# Design review: a minibinder against a mycobacterial DUF3060 protein

The target is a DUF3060 domain-containing protein from Mycobacterium sp.: MKRTLPYRALAACAIAIPFTVAAGAPTGQAKNGDTHITGEGVEQTIDCNGATLLVDGTRTTVNALGTCWAVTVMGSGHTVVADNVVHDITVYGSNESVFYKGGQPIVWDRGRELGMTNRISQVAG

The starting design is a 68-residue minibinder: MIEMEVVYETKRYKLVFVEENGKKMYIIYRKDSNGNDEEVSRYIVDTPSSKDRRILKEMVERYEEYDQ

Here is the predicted structure of the unmutated complex.
């Protein structure tokens, strides 16, 4: 066995690693079309498919492809990179980084109102 | 000494304020059908305020809304 997958490259193609469900349930499952990600240290690529992305847990990295209606980030230490967000980006946690390439969402940094530091910015596609 | 206060509660979630050894924090729990609570988030705060509670209640409502 010679193949070692770099962590970053593997995250970009999450299909190669099957998910293992454990206590505190990691997720990439849709509910009513929405994607709920929870867990610790998880790196995933998902397709928002016009729905809402909810990110919870700690220190996840999420690549949200396609169009998200909304992005809601809870927990702490998450990094979200989204292709396109239509309605809103709402961050409740701390040390969150949300980068979006397209759309004109309403940006609400509720974590900053709680005295925490987050970064939410539009980036180049 | 541990002090605990249930600040807000919905059908599936509970917001609790906890003070332990001078550390102040809010914890959001998801309640299961067996009466067990699972911690889903926590927020350590230096100076708690009514603004904190308002925002965290909003957050709990967002959890409830998305938990379908």
């Amino acid at each position: 066995m010679k193949r070692t997958l770099p962590y970053r490259a593997l995250a970009a193609c999450a299909i190669a690693i099957p998910f293992t469900v454990a206590a505190g349930a990691p997720t990439g499952q849709a509910k009513n079309g929405d994607t709920h990600i929870t867990g610790e240290g998880v790196e995933q690529t998902i397709d928002c498919n016009g729905a809402t992305l909810l990110v919870d847990g700690t220190r996840t990295t999420v690549n949200a492809l396609g169009t998200c209606w909304a992005v809601t980030v809870m927990g702490s230490g998450h990094t979200v990179v989204a292709d396109n967000v239509v309605h809103d980006i709402t961050v409740y946690g701390s040390n969150e980084s949300v980068f979006y390439k397209g759309g004109q969402p309403i940006v609400w940094d509720r974590g900053r109102e709680l005295g925490m530091t987050n970064r939410i910015s539009q980036v180049a596609g | 000494m541990i002090e605990m206060e249930v600040v807000y509660e919905t059908k599936r979630y509970k917001l609790v304020f906890v003070e332990e050894n001078g550390k102040k924090m809010y914890i959001i729990y998801r309640k299961d059908s067996n009466g067990n609570d699972e911690e889903v988030s926590r927020y350590i705060v230096d100076t708690p305020s009514s603004k904190d509670r308002r925002i965290l209640k909003e957050m709990v409502e967002r959890y409830e809304e998305y938990d379908q």

The site spans target strands carrying H36, T52, L54, T72, D88 and T90, loops carrying K31, D56, M74, Y92 and M116, and a helix carrying R110, E113 and L114. The binder lays its own helix across this surface, with contacts running from K51 to Y66, and adds Y43 from its fourth strand. All structures and binding outcomes here come from computation, not experiment.

## The binder helix opposite target D56, Y92 and R110

Trial 1 makes K51->R/R62->S/Y63->E, and predicted binding falls far below that of the start. Originally, binder K51 lies against target E113, while R62 and Y63 hydrogen-bond to target T72 and D56, respectively. The variant cannot be placed reliably. Serine may be too short and glutamate may repel D56, but the effects are not separable.

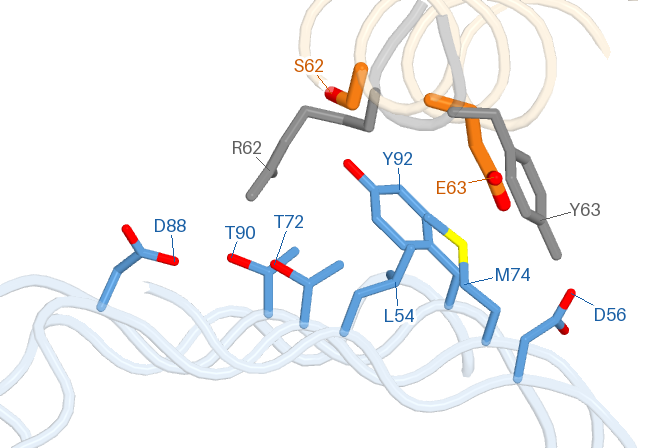
Y63->E/R62->S overlaid on the earlier pose, with old side chains gray, new ones orange, and target residues including D56, T72 and Y92 blue. Each close-up shows one of several predicted models, with close polar atoms joined by dashes; the text goes by what most predictions agree on, which may be fewer bonds.

Trial 2, E58->N, ranks worse than the start. Binder E58 forms a salt bridge with target R110 and a hydrogen bond with target Y92. The variant's position is uncertain, but a shorter, neutral asparagine probably cannot serve both partners.

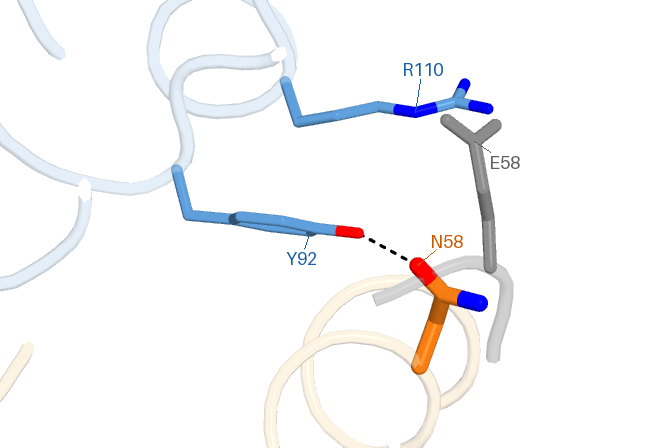
E58->N beside target Y92 and R110.

## The edges of the interface

In trial 3, Y43->M improves predicted binding and becomes the current lead. The tyrosine rests on target M116, whereas methionine reaches both L114 and M116. The binder shifts, bringing its I55 against target R110 and its Q68 against target K31, so the benefit may come from repositioning as well as local packing.

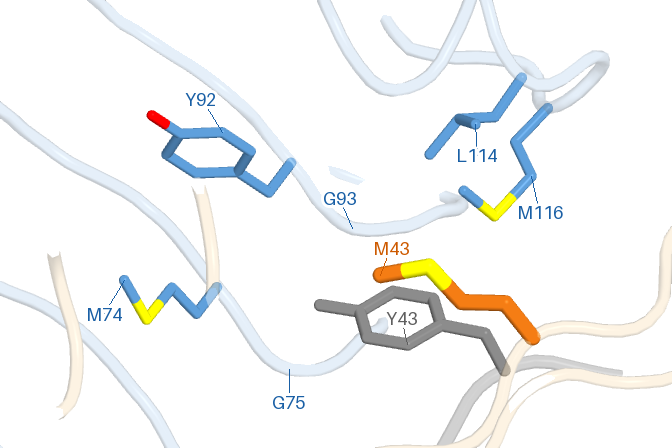
Y43->M with target L114, M116 and Y92.

Trial 4 introduces M59->I/Y66->R and ranks far worse than the current lead. On the binder helix, M59 contacts target M74 and Y92, and Y66 covers target T52 and L54. No dependable arrangement emerges afterward. Branching at 59 or charge at 66 could each disturb this largely nonpolar packing.

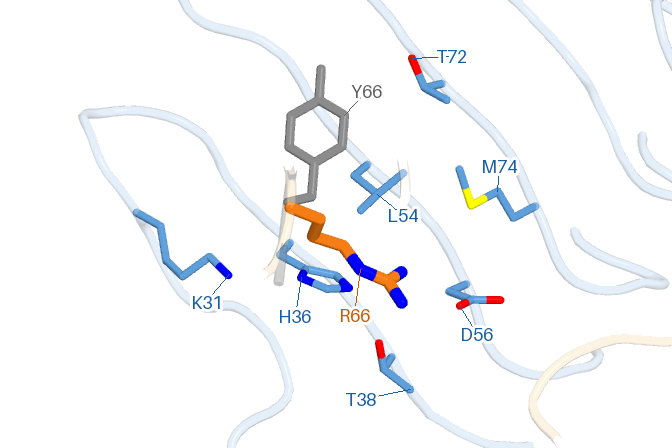
Y66->R overlaid on the earlier pose, near target H36 and L54.

With K51->L in trial 5, predicted binding is reduced. Lysine and leucine both only graze target E113. Losing a positive charge near that glutamate might matter, but the contacts do not explain the result.

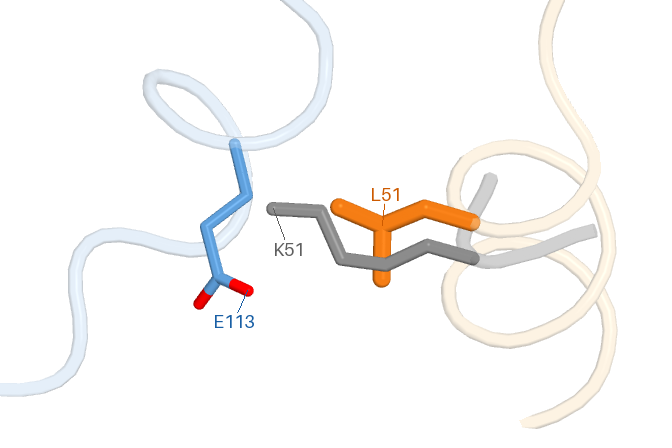
K51->L next to target E113.

## Contacts with target L114 and D56

Trial 6 pairs D52->W/Y63->N, and predicted binding is greatly reduced. Binder D52 sits against target L114, and Y63 against target D56 and M74. The new contacts are unresolved. Tryptophan may crowd its site, or asparagine may fall short of the tyrosine's partners.

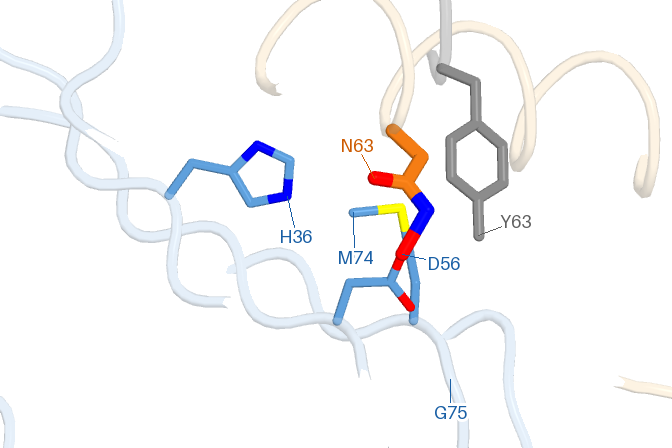
Y63->N among target H36, D56 and M74.

Trial 7 makes Y63->F alone and ranks far worse, leaving no trustworthy model of the complex. Phenylalanine retains the ring but lacks the hydroxyl that bonds to target D56. This suggests that the hydrogen bond is important and that aromatic packing alone is insufficient.

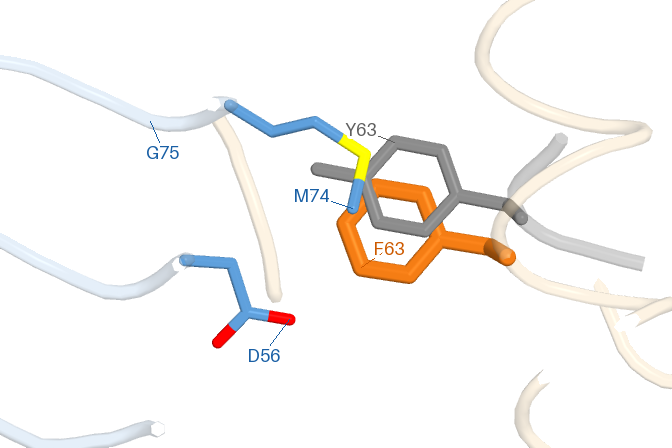
Y63->F facing target D56 and M74.

## The helix ends and the binder's strands

Trial 8, S50->D/K51->L/D67->G, ranks better, and all three mutations enter the current lead. Binder position 50 still has no lasting contact, and 51 still skims target E113. In the tail, D67's backbone hydrogen bond to target K31 gives way to light contact between G67 and target H36 and L54.

As the binder moves, its R62 gains a salt bridge to target D88, a hydrogen bond to T90 and packing against T72. These may outweigh the contacts lost between binder M43, L56 and Q68 and target M116, L114 and K31, respectively. No single mutation can be credited, and K51->L was unfavorable alone.

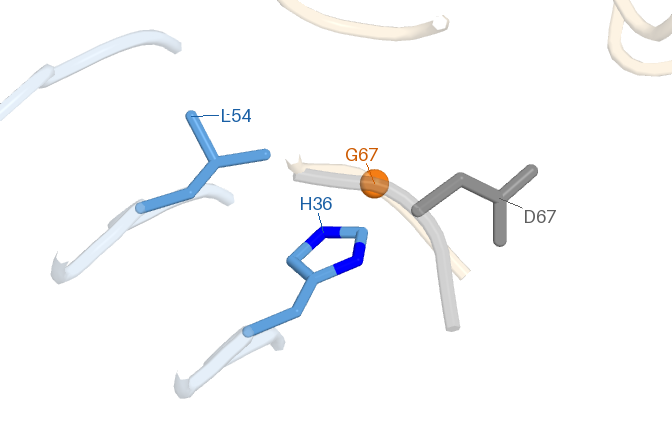
D67->G near target H36 and L54, with the old binder overlaid on the new pose.

For I2->N/E20->T/Y29->W, trial 9, predicted binding drops sharply. None of these strand positions holds a steady target contact in the current lead, and the variant has no clear placement. Contacts offer no explanation, though the binder's own fold might be disturbed.

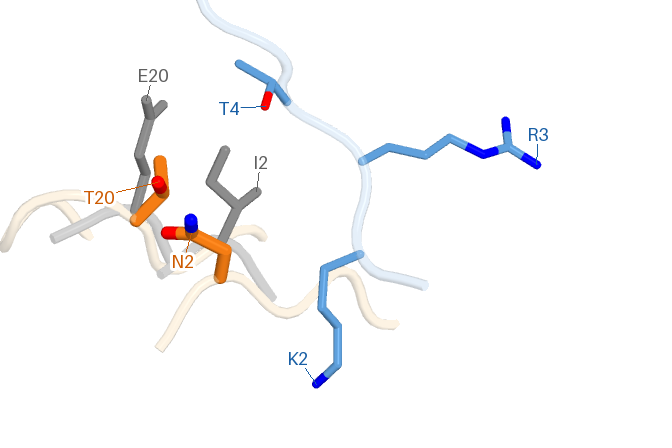
I2->N/E20->T overlaid on the earlier pose, with target K2, R3 and T4.

Trial 10 applies M43->Y/E65->A, and predicted binding is improved, making this the current lead. Binder M43 was touching only target L114. Tyrosine also reaches M116 and hydrogen-bonds to the L114 backbone. On the helix, E65 brushes target D34, and A65 brushes both K31 and D34. The binder shifts, and its R62 loses a hydrogen bond to target Y92.

Tyrosine's new bond is a plausible contributor, but the alanine arrives with it. Since trial 3 favored methionine, the preference at 43 may depend on how the binder sits.

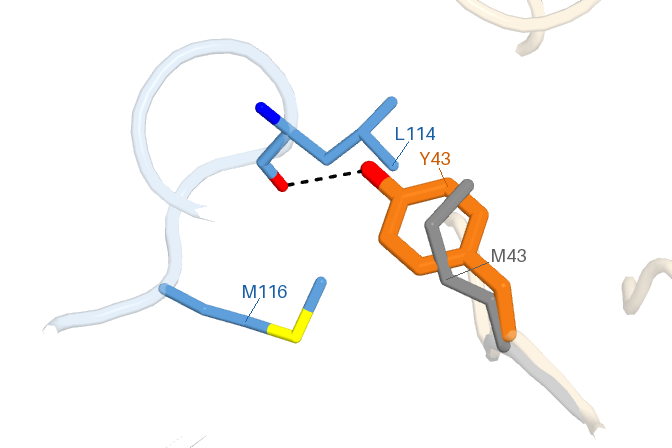
M43->Y beside target L114 and M116, with the old binder overlaid on the new pose.

In trial 11, I2->K/R42->K ranks far worse. Neither strand position engages the target steadily, before or after. The binder moves and its Y43 loses the bond to the target L114 backbone. That may be the indirect cost, even though binder R12 escapes the like charge of target K31.

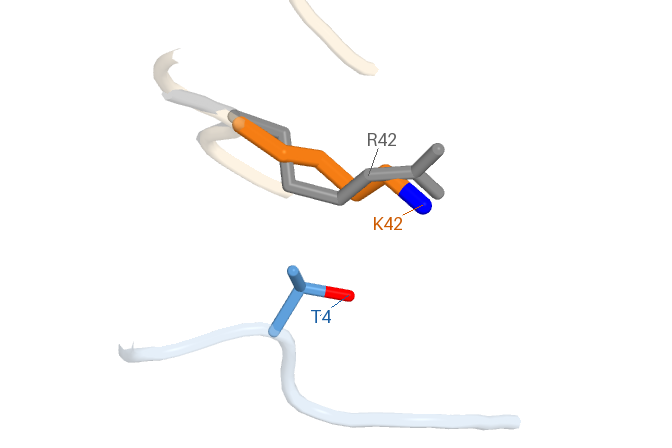
R42->K and target T4, with the old binder overlaid on the new pose.

## Position 43 and target L114

Trial 12 combines D37->Y/Y43->M/Y63->K and strongly reduces predicted binding. Binder loop residue D37 has no stable partner, but Y43 and Y63 bond to target L114 and D56. The variant's geometry is uncertain. Given trial 7, replacing Y63 could be enough, although lysine might seem a natural partner for aspartate.

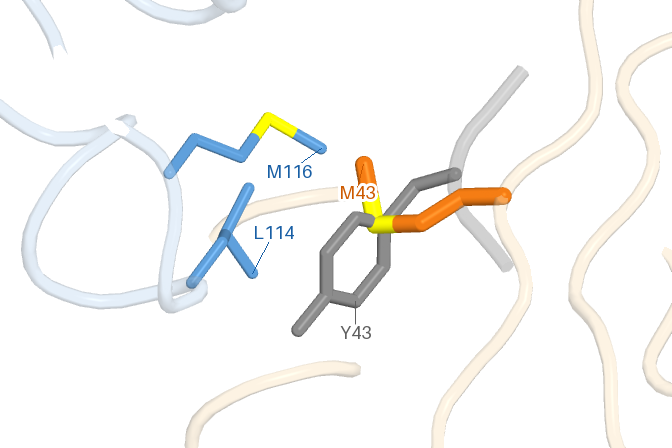
Y43->M against target L114 and M116.

Y43->L, trial 13, ranks far worse. Leucine still meets target L114 but gives up the backbone hydrogen bond and the M116 contact. In the shifted complex, binder D52 gains a salt bridge to target R3 and binder R62 bonds to target Y92, without making up the loss. This arrangement appears to need tyrosine's reach or hydroxyl.

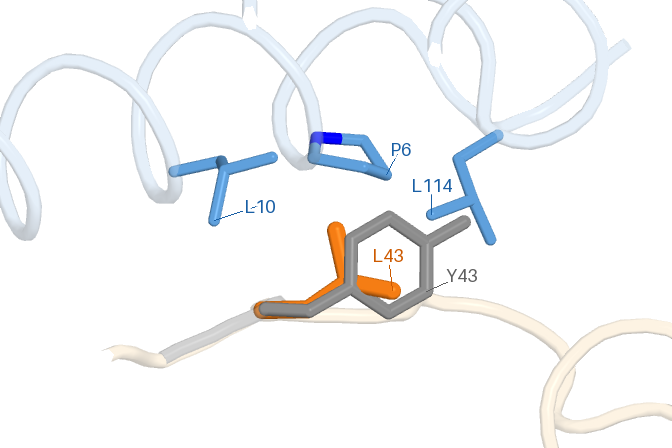
Y43->L with target P6, L10 and L114, the old binder overlaid on the new pose.

## The patch between target Y92 and L114

Trial 14 makes I55->L/E64->G/Q68->M, and predicted binding is much reduced. Binder I55 nestles among target Y92, R110, E113 and L114. Binder E64 grazes target K31, and Q68 holds target H36 through packing and a backbone hydrogen bond. Without a reliable new structure, altered shape at 55, a looser helix and a disturbed tail all remain possible causes.

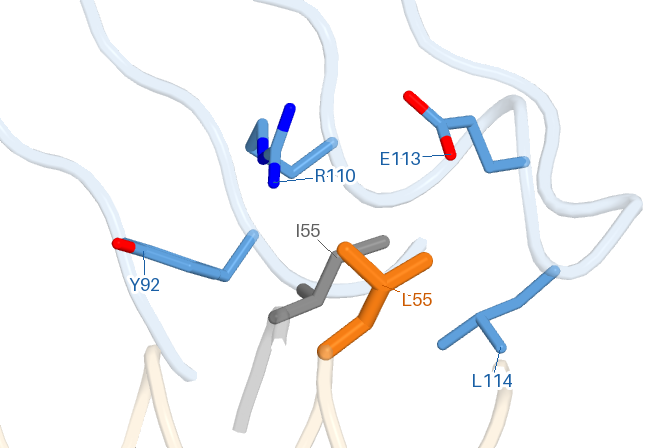
I55->L amid target Y92, R110, E113 and L114.

Trial 15, V40->A/I55->L/E58->A, ranks far worse and yields no convincing complex. Binder V40 has no regular target contact, but alanine at 58 removes the carboxylate that engages target Y92 and R110. That agrees with trial 2, though the other mutations may contribute.

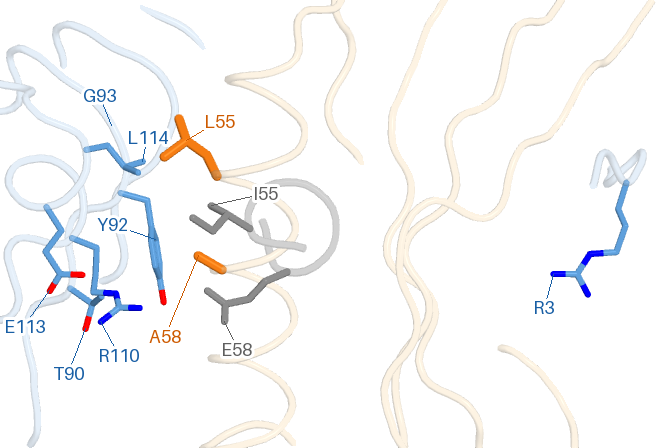
I55->L/E58->A with target Y92, R110, E113 and L114.

Under I55->V in trial 16, predicted binding falls steeply. Valine keeps contact with target Y92, R110 and L114 but no longer reaches E113, and the binder shifts. Such a large effect from removing one carbon suggests that isoleucine fits this patch closely.

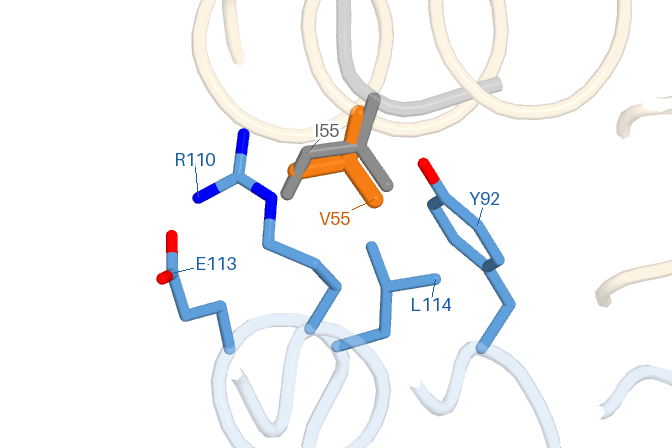
I55->V surrounded by target Y92, R110, E113 and L114.

## The periphery of the interface

Trial 17 introduces E61->D/A65->G and ranks far worse. Binder position 61 has no steady contact either way, and glycine loses alanine's light touch on target K31 and D34. Both new residues favor helices less, which may explain the shift that follows. Binder Y43 and Q68 lose their hydrogen bonds to target L114 and H36, while binder R12 moves away from target K31.

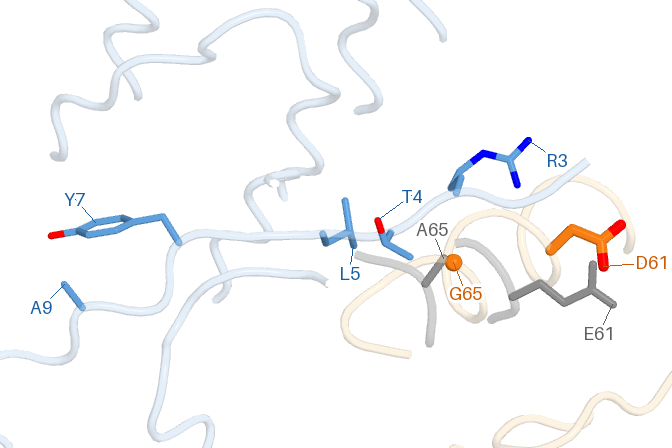
A65->G/E61->D with target R3, T4, L5 and Y7.

With D32->F/S33->G/L51->M in trial 18, predicted binding is heavily reduced. Binder loop residues D32 and S33 lack persistent target contacts, and L51 only skims target E113. The variant cannot be positioned with confidence, and the contacts leave the decline unexplained.

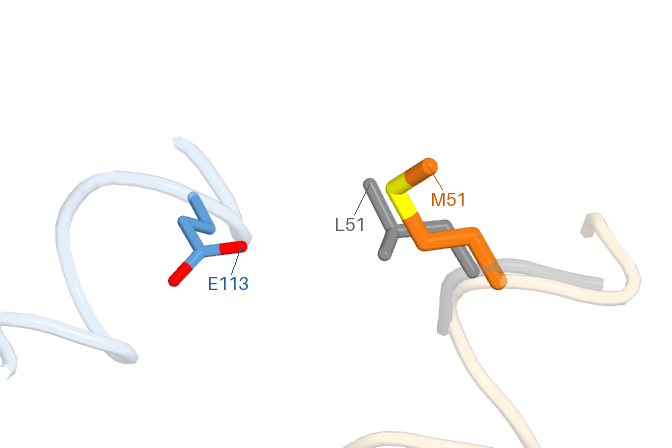
L51->M overlaid on the earlier pose, beside target E113.

## The whole interface

The best design comes from trial 10 and carries S50->D/K51->L/E65->A/D67->G, with Y43 restored. It ranks far better than the start, and its interface is confidently predicted.

Its sequence is: MIEMEVVYETKRYKLVFVEENGKKMYIIYRKDSNGNDEEVSRYIVDTPSDLDRRILKEMVERYEAYGQ

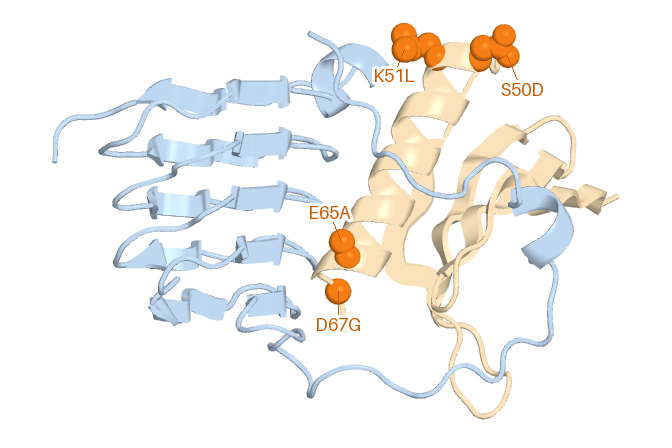
The final complex, with the target pale blue, the binder pale orange and side chains that differ from the start as orange spheres.

The predictions favor a binder helix with isoleucine at 55 between target Y92 and L114, glutamate at 58 for target R110 and Y92, and tyrosine at 63 for target D56. Single mutations support each choice. In the final arrangement they also favor tyrosine over leucine at 43, where it bonds to the target L114 backbone, although methionine ranked better in the starting background.

Binder R62 supplies a long, positive side chain to target D88, T72 and T90. Binder M59 covers target M74 and Y92, Y66 covers target T52 and L54, and Q68 meets target H36. These positions were changed only in combinations, so their requirements are less certain.

The predictions argue against trimming I55, neutralizing E58 or removing the Y63 hydroxyl, and suggest caution with glycine inside the helix and with strand or loop residues that seem to touch nothing. The modelled gains come at the edges of the interface, with the central helix side chains kept intact.